# Antibody Fv substitutions against the RGS14 Ras-binding domain

The target is a Ras-binding domain (RBD) of mouse regulator of G-protein signaling 14. Its site consists mainly of β-strands, whose small, hydrophobic and aromatic side chains are accompanied by charged ones on a strand and a helix.

Target sequence: KYCCVYLPDGTASLALARPGLTIRDMLAGICEKRGLSLPDIKVYLVGNEQKALVLDQDCTVLADQEVRLENR

Starting Fv: VH: QVQLVQSGAEVKKPGASVKVSCKAFGYTFTDHFMHWVRQAPGQGLEWVGWIDPEAGETNYAQKFQGRVTMTRDTSISTAYMELSRLRSDDTAVYYCARFSYERPENEIWGQGTMVTVSS VL: DIQMTQSPSSVSASVGDRVTIACRASESVLYYRNWYQQRPGKAPQLLIYAASNLASGVPSRFSGSGSGTDFTLTINSLQPEDFATYYCQQFRNLRLTFGGGTKLEIK

The predicted pose of the binder on its target:
Amino acid sequence: KYCCVYLPDGTASLALARPGLTIRDMLAGICEKRGLSLPDIKVYLVGNEQKALVLDQDCTVLADQEVRLENR
Amino acid sequence: QVQLVQSGAEVKKPGASVKVSCKAFGYTFTDHFMHWVRQAPGQGLEWVGWIDPEAGETNYAQKFQGRVTMTRDTSISTAYMELSRLRSDDTAVYYCARFSYERPENEIWGQGTMVTVSS
Amino acid sequence: DIQMTQSPSSVSASVGDRVTIACRASESVLYYRNWYQQRPGKAPQLLIYAASNLASGVPSRFSGSGSGTDFTLTINSLQPEDFATYYCQQFRNLRLTFGGGTKLEIK
Repeated sequence: KYCCVYLPDGTASLALARPGLTIRDMLAGICEKRGLSLPDIKVYLVGNEQKALVLDQDCTVLADQEVRLENR
Repeated sequence: QVQLVQSGAEVKKPGASVKVSCKAFGYTFTDHFMHWVRQAPGQGLEWVGWIDPEAGETNYAQKFQGRVTMTRDTSISTAYMELSRLRSDDTAVYYCARFSYERPENEIWGQGTMVTVSS
Repeated sequence: DIQMTQSPSSVSASVGDRVTIACRASESVLYYRNWYQQRPGKAPQLLIYAASNLASGVPSRFSGSGSGTDFTLTINSLQPEDFATYYCQQFRNLRLTFGGGTKLEIK
């Protein structure tokens, strides 16, 4: 239902993983509120951090998951 | 100035309920989760849960699941925590807190609300 | 919920001493952990955030180190104002757990 989002400054927030939104769409509000630019950000799945997530996929893959945002 | 102002002390009997309020000033209330943390006299800190004031969604520590309800009124920027079926070991100071997202150093705690449960 | 075991529960020390307070988590909390200082009658104050970052105004004699399961707060050269109670906290998945606290008392 929610995805836990760890921000580059070491704080955290939650994003609602609504069906039909991309990961990019899911993260847009948090990034805007926190002054982050998504093109400047890599997103990793916590626990499987070998490569950055593709942001065009449906965000429901992240329901009840954790992601870490990292400045490029 | 950012601050959190809580309702006054409460004295309750076992089995009753208590509802504590927390009014937010100086920031956009719906932009930040509100947490509740309690501390019994001479004891450590216990997280009770949080509410997302924008969506109204909540998350409670397992210890309090089934006894706690967190709500908010966005029109007056106020969060509430209600604890039911009170027992003497619920005697504690209850804090609301905004944990920082943007400025980690700007974490804000309310002044605390003493809830005393005694027969 | 993630269990946080903090030790010692109390420590007596003198001004100028070095003190280390330990916290163990029942599963890794990665970097999603903080340290708080609490003086009697006051709300807790954030001391170290996200594992090792000093909160604003916190002197450099404080430091956080360790792993996501075993981590420490170190206070070098204790000052009189450092006698307080200290708590570790984890916030992984935004489900918070505090350690039991360590009361630091003047010897």

All structures and binding outcomes here are computed, not measured. Residues are numbered sequentially along each chain, without an antibody numbering scheme.

In the starting design, heavy-chain F33 and W50 rest on target L14, while light-chain L94 lies across target C4, A12, S13 and L14. Light-chain Y32 and F91 meet target Y6. Salt bridges join heavy-chain E54 to target K33 and light-chain R92 to target E66.

## CDR-L3 and CDR-H2 on the target strands

One would expect the light-chain N93G variant to bind slightly more weakly than the starting design, which is kept. N93 makes backbone hydrogen bonds to target Y6 and E66 and packs against E66; glycine retains only the bond to E66. The pose shifts and the salt bridge to target K33 is lost, suggesting that the more flexible glycine holds the loop less firmly.

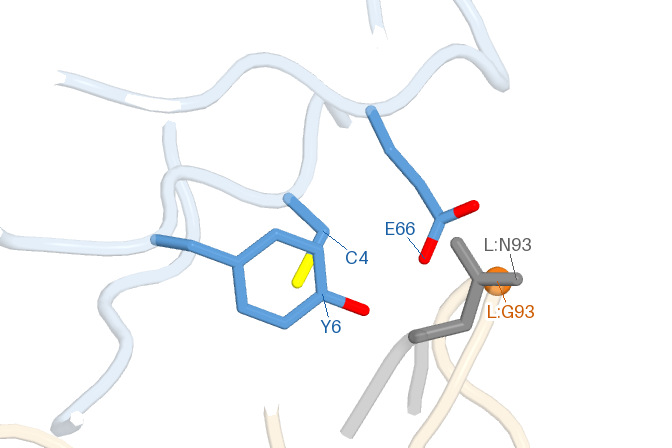
Light-chain N93G beside target C4, Y6 and E66, with the old side chain gray, the new one orange and target residues blue. These views use one predicted model apiece and draw its polar contacts as dashes; the text counts only contacts that most of the models share.

The predicted effect of heavy-chain E57K + light-chain F91G on target engagement is negligible, so the starting design stays. The lysine lies against target Y2, which the glutamate only grazes, while the glycine gives up the ring's packing on target Y6. The salt bridge to target E66 also disappears, and CDR-H1 picks up contacts with target T11, S13 and R34. These gains and losses may cancel.

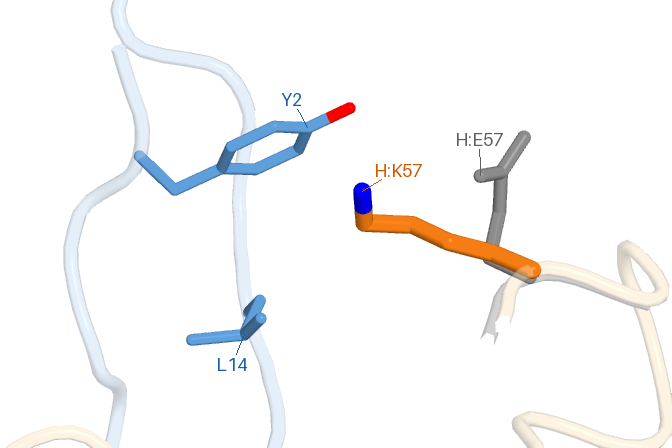
Heavy-chain E57K near target Y2 and L14, with the old binder laid onto the new pose.

When introduced into this binder, heavy-chain A55L + light-chain R33L is predicted to improve binding, making this the best design so far. Heavy-chain L55 reaches target L16, whereas alanine has no lasting contact, and heavy-chain F33 and W50 now meet target Y2. Light-chain position 33 makes no consistent contact with either side chain. The added hydrophobic packing plausibly outweighs a lost salt bridge to target K33, but neither substitution is tested alone.

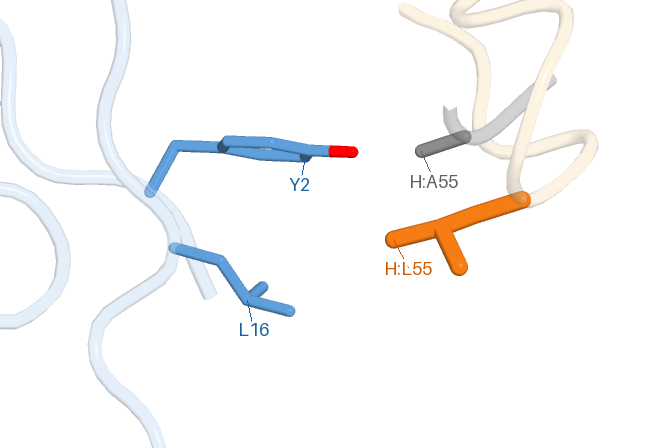
Heavy-chain A55L with target Y2 and L16.

## Packing around target L14 and Y6

Heavy-chain F33L + light-chain N93G would be expected to bind about as tightly as the best design so far, and the pair is not retained. The leucine keeps the contact with target L14 but loses the one with Y2. The glycine preserves a backbone hydrogen bond to target Y6 while giving up the packing against E66.

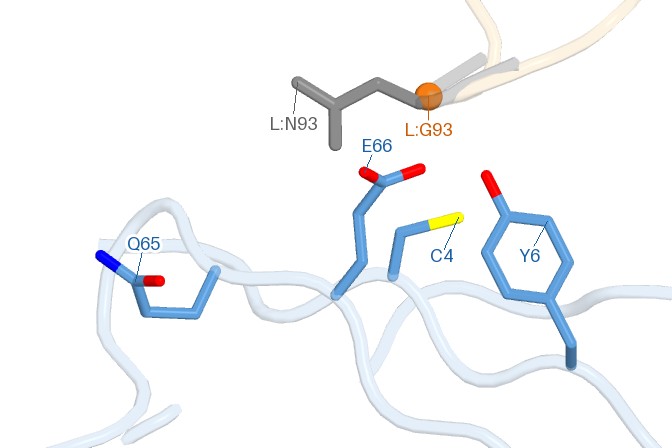
Light-chain N93G with target C4, Y6, Q65 and E66.

With heavy-chain F33L alone, modelled target engagement improves, and the substitution is carried forward. Leucine again touches target L14 without reaching Y2, so the contacts do not explain the gain; a smaller aliphatic side chain may simply fit better. Comparison with the preceding design implies that light-chain N93G cancels this benefit, consistent with its slight cost on its own.

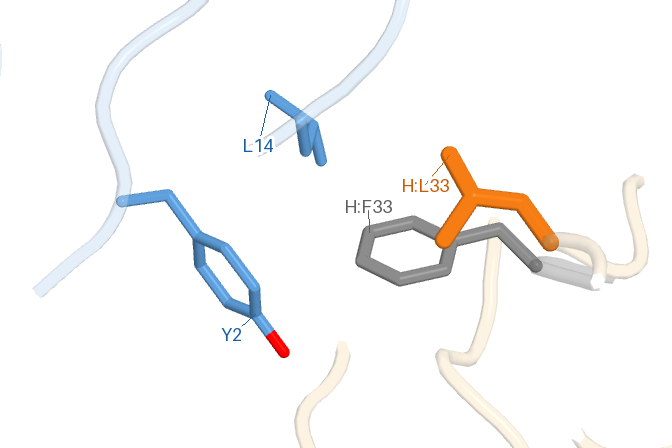
Heavy-chain F33L with target Y2 and L14.

Introducing light-chain Y32F is predicted to impair binding, so tyrosine stays. Both rings lie against target Y6. Elsewhere, light-chain L94 loses target S13, while heavy-chain E57 gains a salt bridge to target K1. The hydroxyl appears to matter, although no hydrogen bond from it to the target accounts for the difference.

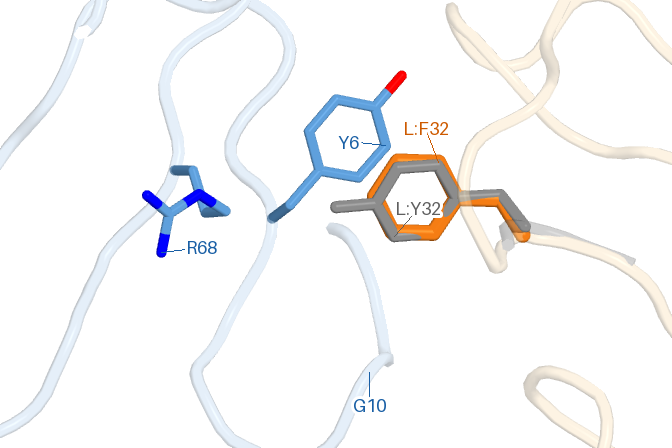
Light-chain Y32F with target Y6, G10 and R68.

## Acidic side chains in CDR-H2 and CDR-H3

One would expect the heavy-chain D52I variant to bind about as tightly as the best design so far, which remains unchanged. Isoleucine replaces a hydrogen bond to target Y2 with nonpolar packing, and heavy-chain E57 takes over as a hydrogen-bond partner. Heavy-chain W50 and L55 lose their contacts with target Y2 and L16, respectively. The loop seems able to accommodate Y2 in more than one way.

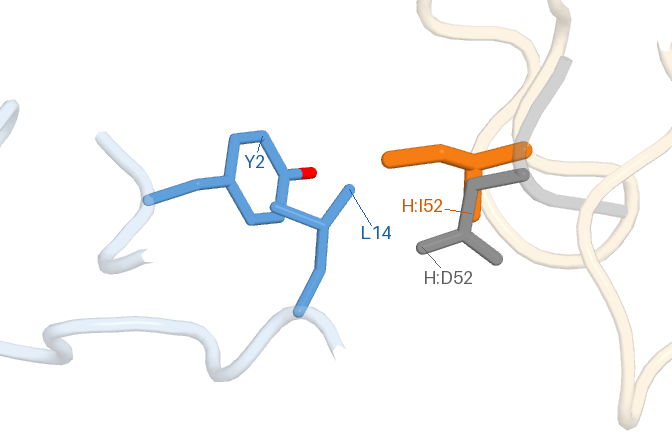
Heavy-chain D52I with target Y2 and L14.

The computed effect of heavy-chain E102Q is a large reduction in target engagement, and glutamate is kept. E102 forms a salt bridge with target K33, plus a backbone hydrogen bond and packing with R34. Glutamine instead bonds to the backbone of target P8 and rests on D9, in a shifted pose that loses heavy-chain contacts with target Y2 and L14. Because the two side chains are similar in size, the negative charge probably helps position CDR-H3 against the basic helix.

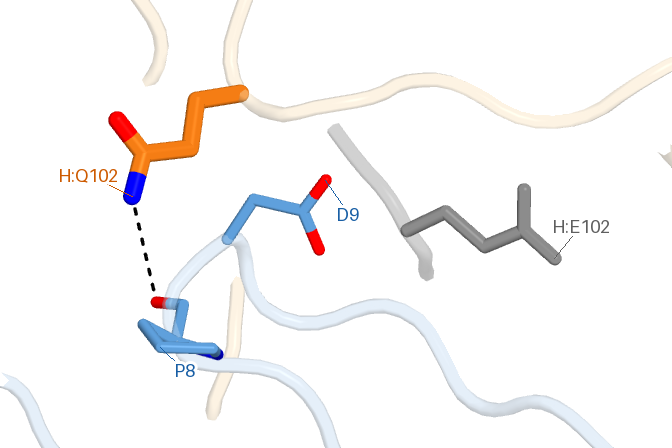
Heavy-chain E102Q near target P8 and D9, with the old binder laid onto the new pose.

## Light-chain aromatics near target Y6

Placed in this binder, light-chain F91W is predicted to weaken binding and is not carried forward. Phenylalanine here contacts target A12, whereas tryptophan spreads across Y6, T11 and A12. Heavy-chain E102 gains hydrogen bonds to target A12 and S13, but light-chain L94 loses S13. The extra contacts do not explain the decline, though the larger ring may disturb its neighbours.

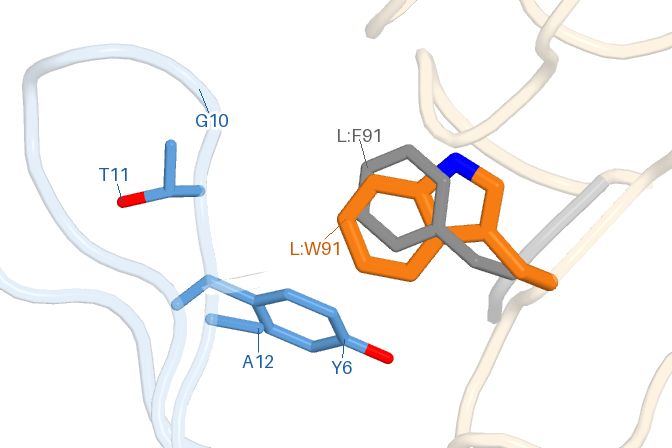
Light-chain F91W with target Y6, G10, T11 and A12.

The heavy-chain L55T + light-chain Y32F variant is expected to bind far more weakly, leaving the best design so far in place. Beforehand, L55 covers target Y2 and L16, and Y32 meets target Y6. The variant cannot be placed reliably, so its contacts are unknown. Since Y32F alone costs less, shortening the leucine to a polar threonine probably adds to the loss.

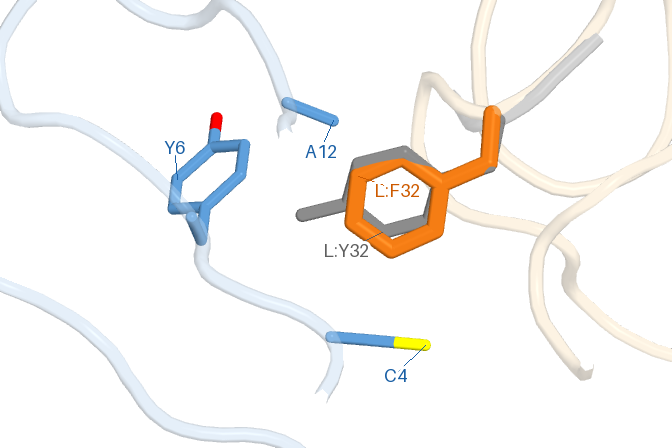
Light-chain Y32F near target C4, Y6 and A12, with the old binder laid onto the new pose.

## Along target G10 to L14

For heavy-chain Y101D + light-chain L94I, predicted target engagement is slightly improved, and both are carried forward. The tyrosine packs against target A12 and makes backbone hydrogen bonds with T11 and A12, whereas aspartate only brushes that strand and target R34. Isoleucine keeps leucine's contacts with target A12, S13 and L14 and adds C4. Its branching may suit this surface, but the two contributions cannot be separated.

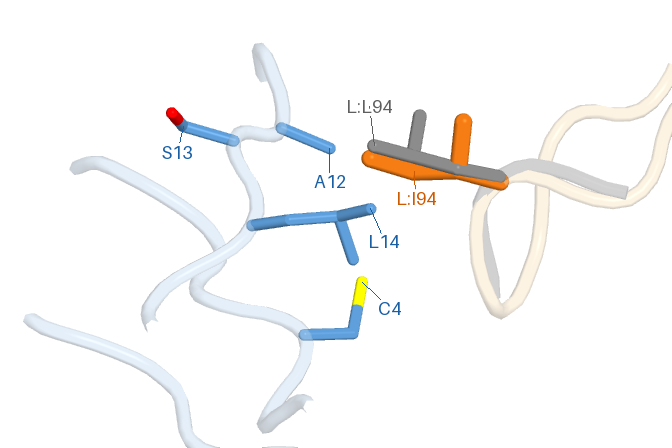
Light-chain L94I with target C4, A12, S13 and L14.

When added to this binder, light-chain Y31Q is predicted to improve binding, giving a new best design so far. The tyrosine only skims target G10 and R68, and glutamine makes no persistent contact. No new interaction explains the gain; removing a bulky, little-used ring may let CDR-L1 settle more comfortably.

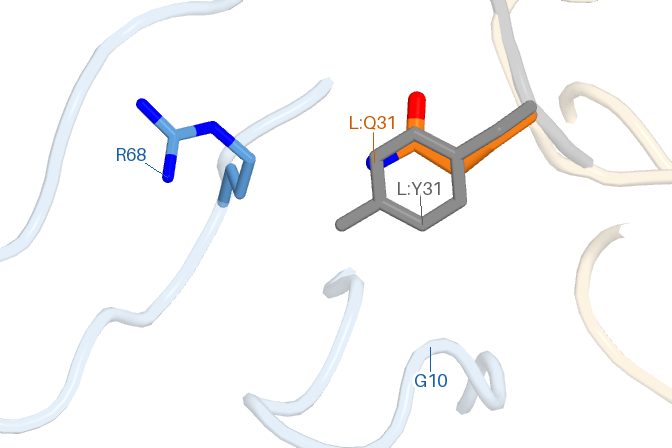
Light-chain Y31Q with target G10 and R68.

One would expect heavy-chain D101Y + light-chain Y32L to bind more weakly, and neither is kept. In the best design so far, D101 now makes a backbone hydrogen bond to target T11 and both bonds to and packs against S13. Tyrosine exchanges these for backbone pairing and packing with target A12. The leucine still meets target Y6, but light-chain I94 loses target C4 and A12. Either substitution could be responsible, although the result agrees with the earlier preference for light-chain Y32.

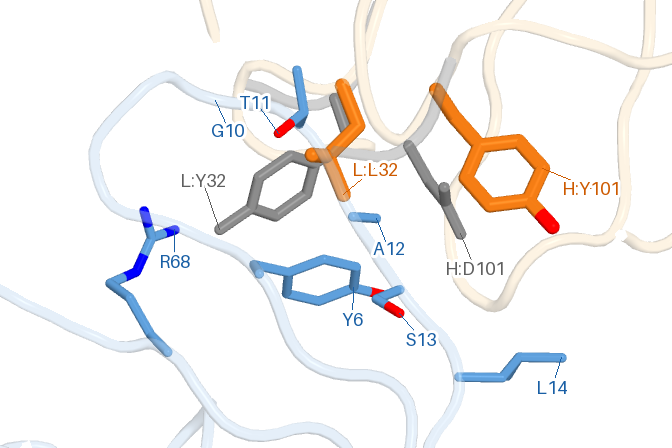
Heavy-chain D101Y + light-chain Y32L with target Y6, G10, T11, A12, S13, L14 and R68.

## CDR-H2 over target Y2 and L14

With heavy-chain W50M + E57K, modelled target engagement falls sharply, and the best design so far stands. W50 spans target Y2 and L14, and E57 leans on Y2; the variant yields no trustworthy pose for comparison. E57K is tolerated in an earlier pairing, which casts suspicion on losing the broad tryptophan ring, but neither substitution is isolated.

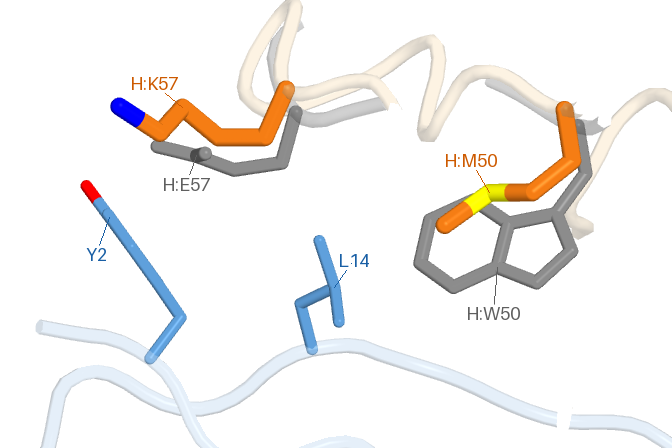
Heavy-chain W50M + E57K near target Y2 and L14, with the old binder laid onto the new pose.

## The whole interface

The best design overall carries heavy-chain F33L + A55L + Y101D and light-chain Y31Q + R33L + L94I. It is predicted to bind far better than the starting design, with a confidently modelled interface.

Final Fv: VH: QVQLVQSGAEVKKPGASVKVSCKAFGYTFTDHLMHWVRQAPGQGLEWVGWIDPELGETNYAQKFQGRVTMTRDTSISTAYMELSRLRSDDTAVYYCARFSDERPENEIWGQGTMVTVSS VL: DIQMTQSPSSVSASVGDRVTIACRASESVLQYLNWYQQRPGKAPQLLIYAASNLASGVPSRFSGSGSGTDFTLTINSLQPEDFATYYCQQFRNIRLTFGGGTKLEIK

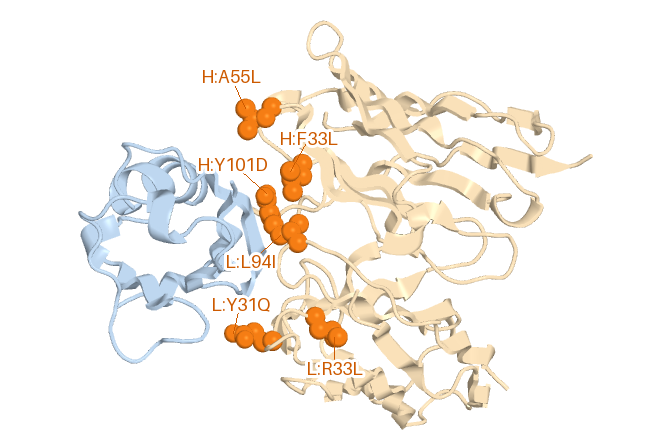
The final complex, with the target pale blue, the binder pale orange and side chains that differ from the start as orange spheres.

The predictions favor hydrophobic cover for the target strands: heavy-chain L33 and W50 on target L14, heavy-chain L55 on target L16, and light-chain I94 across target C4 and A12 to L14. Of these, only L33 is supported by a single substitution. They also favor light-chain Y32 against target Y6, light-chain N93 beside target E66, and glutamine over tyrosine at peripheral light-chain position 31.

In CDR-H3, they strongly prefer glutamate to glutamine at position 102, next to target K33 and R34, even though heavy-chain D31 supplies the final salt bridge to K33. Heavy-chain D101 offers a polar partner for target S13, and heavy-chain position 52 accepts aspartate or isoleucine.

The predictions argue against neutralizing heavy-chain E102, enlarging light-chain F91 to tryptophan, removing the light-chain Y32 hydroxyl or, more mildly, placing glycine at light-chain position 93. Paired substitutions also caution against shrinking heavy-chain W50 or L55.